The target is a bacterial mRNA interferase: MKNDNLPKRGDIWLTNFDPTIGAEIRKIRPAIIISSDGIGRLPIKLIAPITDWKNYFNNDSWHIKIEPDLENNLSKVSTVDLLQIRGMDLQRLVKKIGVCSSEVMDKISAGIALLVEYEG

The starting binder is a nanobody, numbered sequentially along its chain: QVQLVESGGGLVQPGGSLRLSCVASGFTVRYRNVNWFRQAPGKEREFVAGVRAVQGNTYYADSVKGRFTVSRDDAKNTVYLQMNSLKPEDTGVYYCKRDKLSSGSDLWGQGTQVTVSS

All structures and outcomes here are computed predictions, and none has been tested experimentally.

## Candidate 1: position 30

Once p.Arg30Tyr is made, the binder is predicted to grip the target more loosely than the starting design, our current lead. In CDR1, Arg30 forms a salt bridge with target Asp106 and rests against Ala110 on the same helix. Tyrosine keeps the alanine contact but has no charge for the aspartate, which probably explains the setback. Binder Arg32 also loses its hydrogen bond to the backbone of target Leu114.

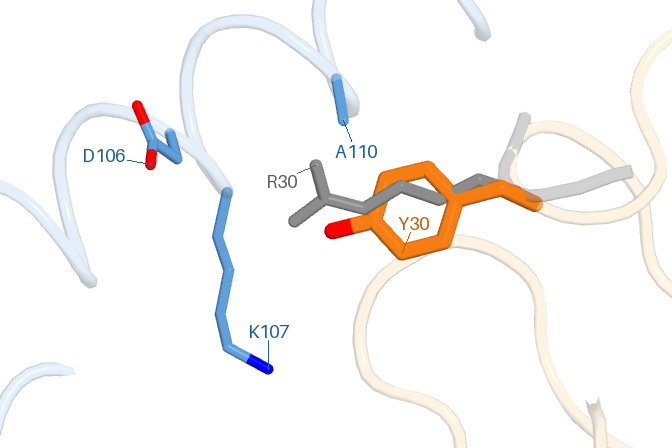
Close-up of p.Arg30Tyr, with the old side chain gray, the new one orange, and target Asp106, Lys107 and Ala110 blue. Only one of the repeated predictions is pictured each time, with dashes for its possible hydrogen bonds; a bond that most other predictions lack is treated as absent in the text.

## Candidate 2: position 98

The predicted effect of p.Arg98Ile is strongly unfavorable for binding. Arg98, in CDR3, only grazes target Glu119, yet with isoleucine the binder cannot be placed reliably. So light a contact hardly explains this, though a positive charge near the glutamate may matter.

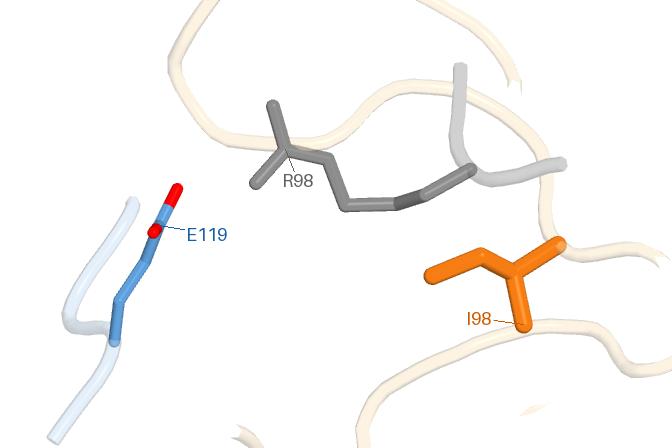
Close-up of p.Arg98Ile with target Glu119.

## Candidate 3: position 55

For p.Gln55Val, the predicted outcome is a large loss of affinity. Gln55, in CDR2, just reaches target His63, and the valine variant has no dependable placement. The contacts give little explanation; perhaps a short, branched, nonpolar side chain suits this loop poorly.

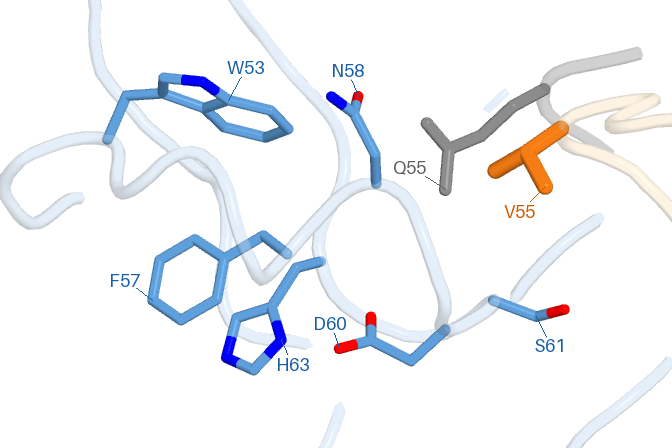
Close-up of p.Gln55Val with target Trp53, Phe57, Asn58, Asp60, Ser61 and His63.

## Candidate 4: position 54

With p.Val54Tyr, the modelled grip is far looser than the current lead's. Val54 of CDR2 nestles among target Ser61, Lys107, Ala110 and Gly111. With tyrosine, no convincing complex emerges, plausibly because the ring is too large for a space that fits valine.

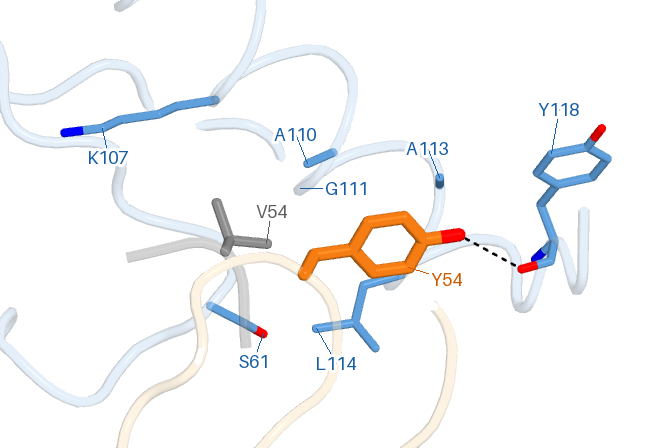
Close-up of p.Val54Tyr with target Ser61, Lys107, Ala110, Gly111, Ala113, Leu114 and Tyr118.

## Candidate 5: position 52

The substitution p.Arg52Tyr is computed to be unfavorable for binding. Arg52, in CDR2, hydrogen-bonds to the backbone of target Asn58 and Asn59 and lies against Asn59 and Asp60. Tyrosine retains only the contact with Asn59, and binder Val54 slips off target Gly111. A flexible, positive side chain probably suits this patch of carbonyls and carboxylate better.

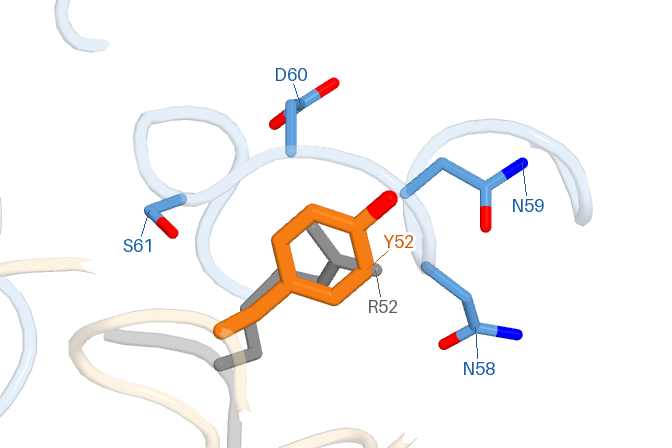
Close-up of p.Arg52Tyr with target Asn58, Asn59, Asp60 and Ser61.

## Candidate 6: position 26

For p.Gly26Ile, the prediction is essentially no change in affinity. Glycine and isoleucine alike only brush target Glu119 from this CDR1 position, so the added bulk seems to find little to engage. The current lead stays.

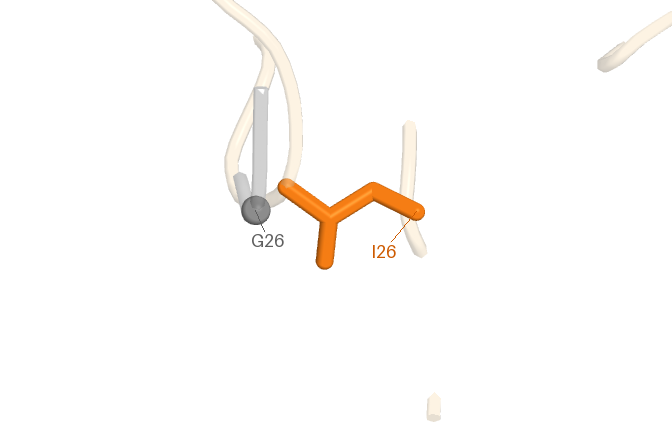
Close-up of p.Gly26Ile, with no target residue near enough to be drawn.

## Candidate 7: position 28

Once p.Thr28Ile is made, the binder is expected to hold about as tightly as the current lead. The backbone of Thr28, in CDR1, hydrogen-bonds to that of target Glu119. Isoleucine loses this bond but leans on target Glu119 and Gly120, apparently an even trade, and is not kept.

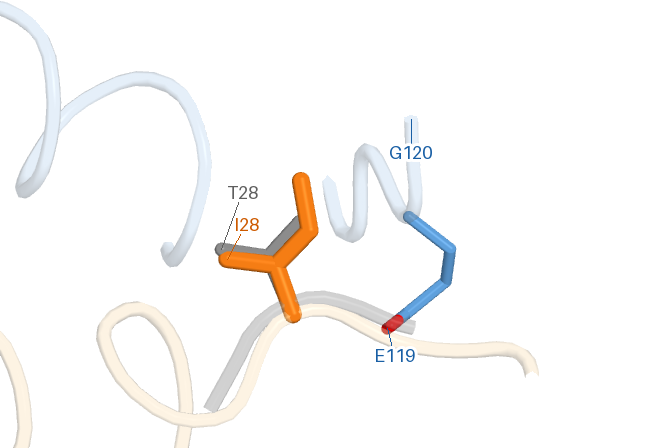
Close-up of p.Thr28Ile with target Glu119 and Gly120.

## Candidate 8: position 101

The predicted effect of p.Leu101Ile is roughly neutral for binding. Leu101, in CDR3, lies against target Glu117 and Glu119, while isoleucine only skims Glu117. That close fit therefore seems dispensable, at least with a side chain of equal size. The current lead keeps leucine.

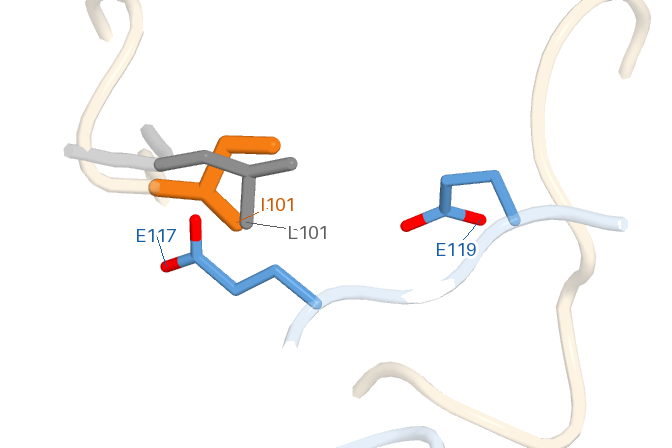
Close-up of p.Leu101Ile with target Glu117 and Glu119.

## Candidate 9: position 98

For p.Arg98Leu, the computed outcome is a steep loss of affinity. As with isoleucine, arginine's glancing contact with target Glu119 gives way to an uncertain placement of the whole binder. Both hydrophobic shapes fare alike, suggesting that arginine's charge or reach is what counts.

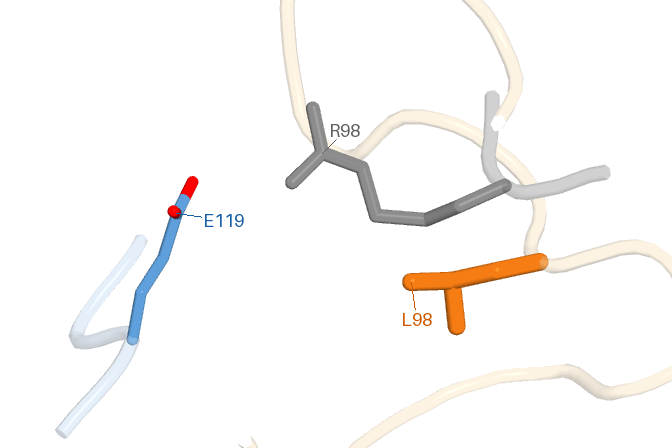
Close-up of p.Arg98Leu with target Glu119.

## Candidate 10: position 101

With p.Leu101Gly, the binder is predicted to hold far more loosely than the current lead. The side chain lying against target Glu117 and Glu119 is gone, and no reliable binding geometry remains. Since isoleucine is tolerated with little contact, glycine may hurt mainly by making CDR3 too flexible.

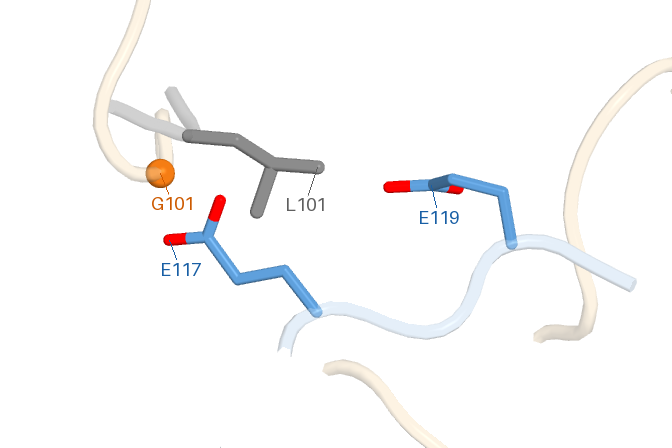
Close-up of p.Leu101Gly with target Glu117 and Glu119.

## Candidate 11: position 33

The substitution p.Asn33Asp is predicted to be favorable for binding, and this candidate becomes the current lead. Either residue at this CDR1 position makes only marginal contact with target Ser61. Meanwhile, binder Arg52 loses its hydrogen bonds to the backbone of target Asn58 and Asn59, and binder Val54 leaves target Gly111. The contacts do not explain the gain; the new negative charge might help organize the binder's arginine-rich loops.

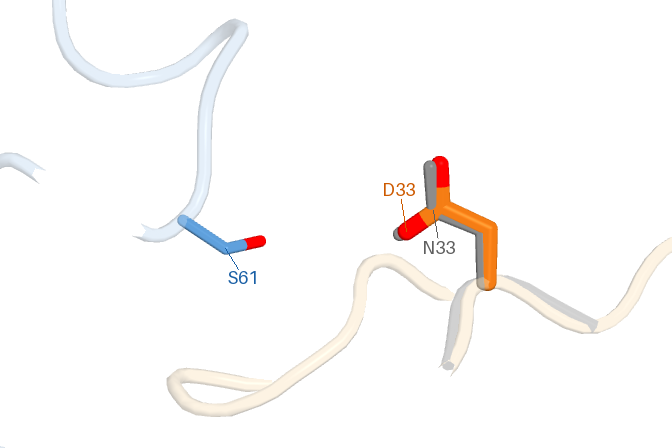
Close-up of p.Asn33Asp with target Ser61.

## Candidate 12: position 52

For p.Arg52Leu, the predicted outcome is a loss of affinity against the current lead. Arg52 now simply rests on target Asn59; leucine does so too and adds Asp60. However, binder Phe27 and Thr28 lose their contact and backbone pairing, respectively, with target Glu119. Arginine may help position the whole binder even without its hydrogen bonds.

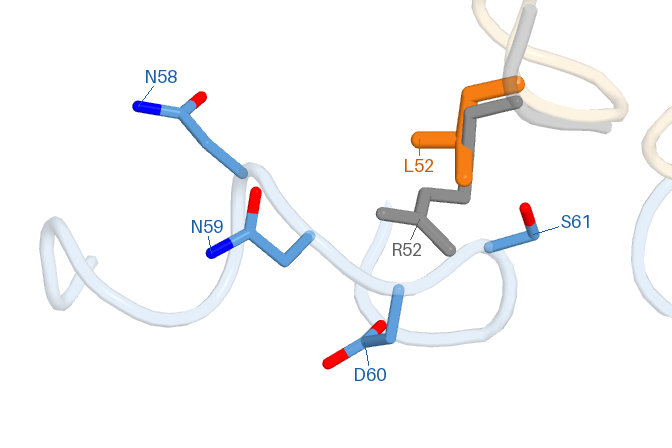
Close-up of p.Arg52Leu with target Asn58, Asn59, Asp60 and Ser61.

## Candidate 13: position 28

Once p.Thr28Ile is made alongside Asp33, the modelled grip is about as tight as the current lead's. Threonine's hydrogen bonding to the backbone of target Glu119 gives way to a contact with Gly120. Binder Phe27 leaves that glutamate, while binder Arg32 gains a hydrogen bond to the backbone of target Tyr118. The changes seem to cancel, and threonine stays.

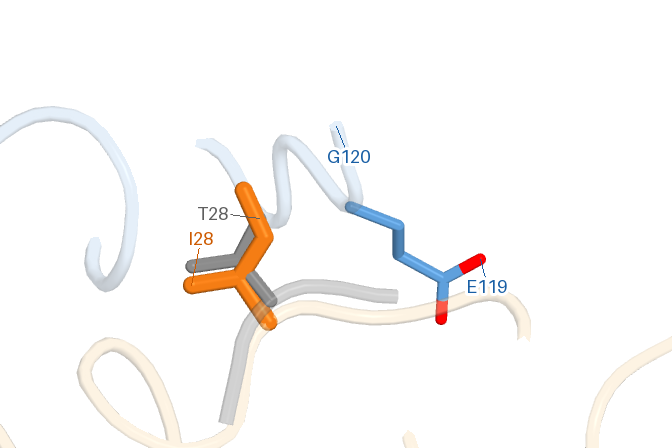
Close-up of p.Thr28Ile with target Glu119 and Gly120.

## Candidate 14: position 27

The computed effect of p.Phe27Asn is about neutral for binding. In CDR1, the ring of Phe27 rests against target Glu119, which the smaller asparagine scarcely reaches. Phenylalanine's contact evidently contributes little, and the current lead is unchanged.

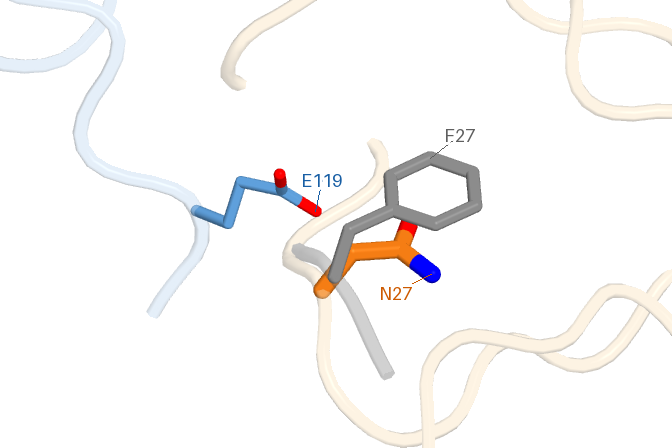
Close-up of p.Phe27Asn with target Glu119.

## Candidate 15: position 52

For p.Arg52Ile, the prediction is a loss of affinity. Isoleucine keeps arginine's contact with target Asn59, and binder Gln55 gains a hydrogen bond to the backbone of target Lys65. As with leucine, though, binder Phe27 and the Thr28 backbone let go of target Glu119. Nonpolar contact here appears to be no substitute for arginine.

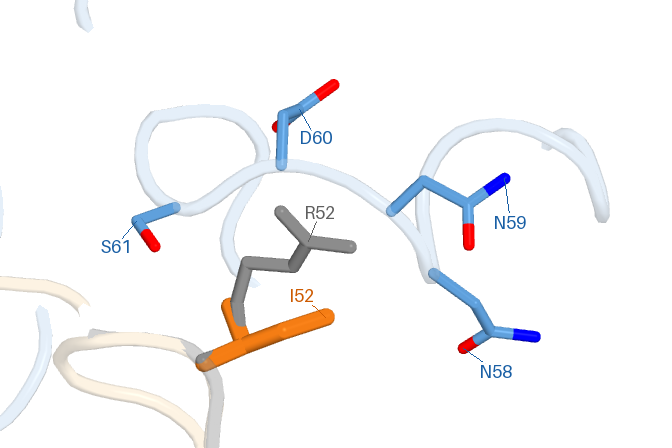
Close-up of p.Arg52Ile with target Asn58, Asn59, Asp60 and Ser61.

## Candidate 16: position 102

With p.Ser102Met, the predicted grip is much looser than the current lead's. Ser102, in CDR3, hydrogen-bonds to target Glu117 through both backbone and side chain. With methionine, the binder's position becomes uncertain. Losing the hydroxyl probably removes an anchor, and the longer side chain may crowd the glutamate.

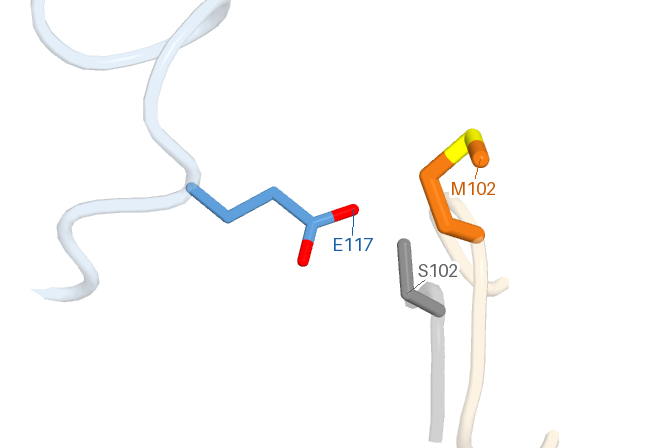
Close-up of p.Ser102Met, laid onto the earlier design's pose, with target Glu117.

## Candidate 17: position 52

The substitution p.Arg52Asp is predicted to be strongly unfavorable for binding. Arginine rests on target Asn59, whereas aspartate makes no lasting contact. CDR2 rearranges: binder Ala53 and Val54 leave target Ser61, Val54 meets target Gly111 and Leu114, and binder Gln55 bonds to the backbone of target Asp60. Repulsion from Asp60, and perhaps from the binder's own Asp33, is a plausible cause.

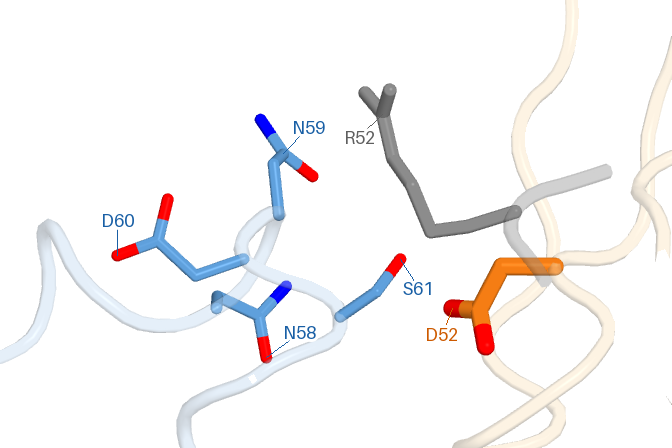
Close-up of p.Arg52Asp with target Asn58, Asn59, Asp60 and Ser61.

## Candidate 18: position 52

For p.Arg52Glu, the modelled outcome is a large loss of affinity. Glutamate only skirts target Asn58 through Ser61, without arginine's close contact with Asn59, and binder Arg30 loses its salt bridge to target Asp106. Both acids fare worse than the neutral replacements, which points to charge more than length.

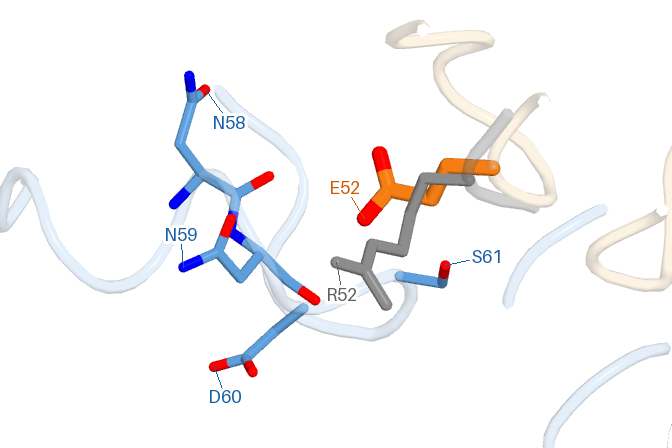
Close-up of p.Arg52Glu with target Asn58, Asn59, Asp60 and Ser61.

## Candidate 19: position 27

Once p.Phe27Tyr is made, the binder is predicted to grip more tightly than the current lead, and the substitution is kept. Tyrosine rests on target Glu119 as phenylalanine does, and binder Tyr31 now joins it. Binder Thr28 gives up its side-chain hydrogen bond to that residue but retains the backbone pairing. Since asparagine is neutral here, the gain may come from a subtle resettling of CDR1 more than from the ring itself.

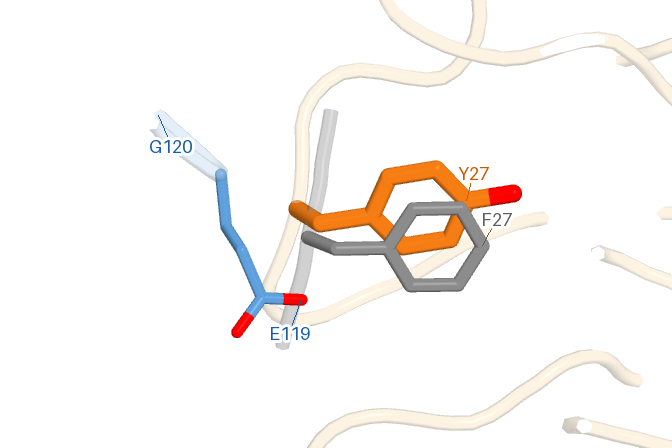
Close-up of p.Phe27Tyr with target Glu119 and Gly120.

## The resulting design

The best design carries p.Phe27Tyr + p.Asn33Asp and is predicted to bind far better than the start, with moderate confidence in its interface.

Its sequence is: QVQLVESGGGLVQPGGSLRLSCVASGYTVRYRDVNWFRQAPGKEREFVAGVRAVQGNTYYADSVKGRFTVSRDDAKNTVYLQMNSLKPEDTGVYYCKRDKLSSGSDLWGQGTQVTVSS

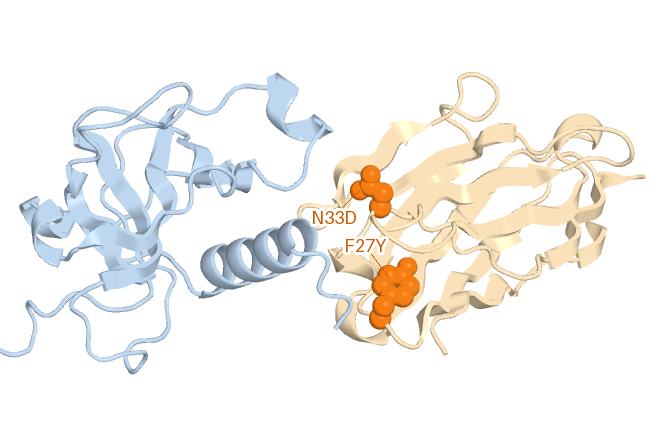
The whole final complex, with the target pale blue, the binder pale orange, and the side chains that differ from the start as orange spheres.

## What this target wants

Along the target's helix, the predictions favor binder Arg30 paired with Asp106, binder Tyr31 lying across Ala110 and Ala113, and binder Arg32 bonded to the Leu114 backbone. Binder position 54 favors a compact hydrophobic residue such as valine, against target Ser61, Lys107 and Ala110.

At the target's acidic tail, they favor a small hydrogen-bonding residue, binder Ser102, for Glu117, and a positive one, binder Arg98, which forms a salt bridge with Glu119 in the final model. Binder position 27 does best with tyrosine and 101 accepts leucine or isoleucine, while 26 and 28 tolerate isoleucine without benefit.

Around target Asn59 to Lys65, the predictions favor binder Arg52 and Gln55, the latter ending up hydrogen-bonded to the backbone of target His63 and Lys65. Binder Asp33 helps for reasons that remain unclear.

They weigh most heavily against acids at binder position 52, a large ring at 54, glycine at 101, and the nonpolar replacements tried at 55, 98 and 102. A faint contact in one model is no assurance that a residue can be changed freely.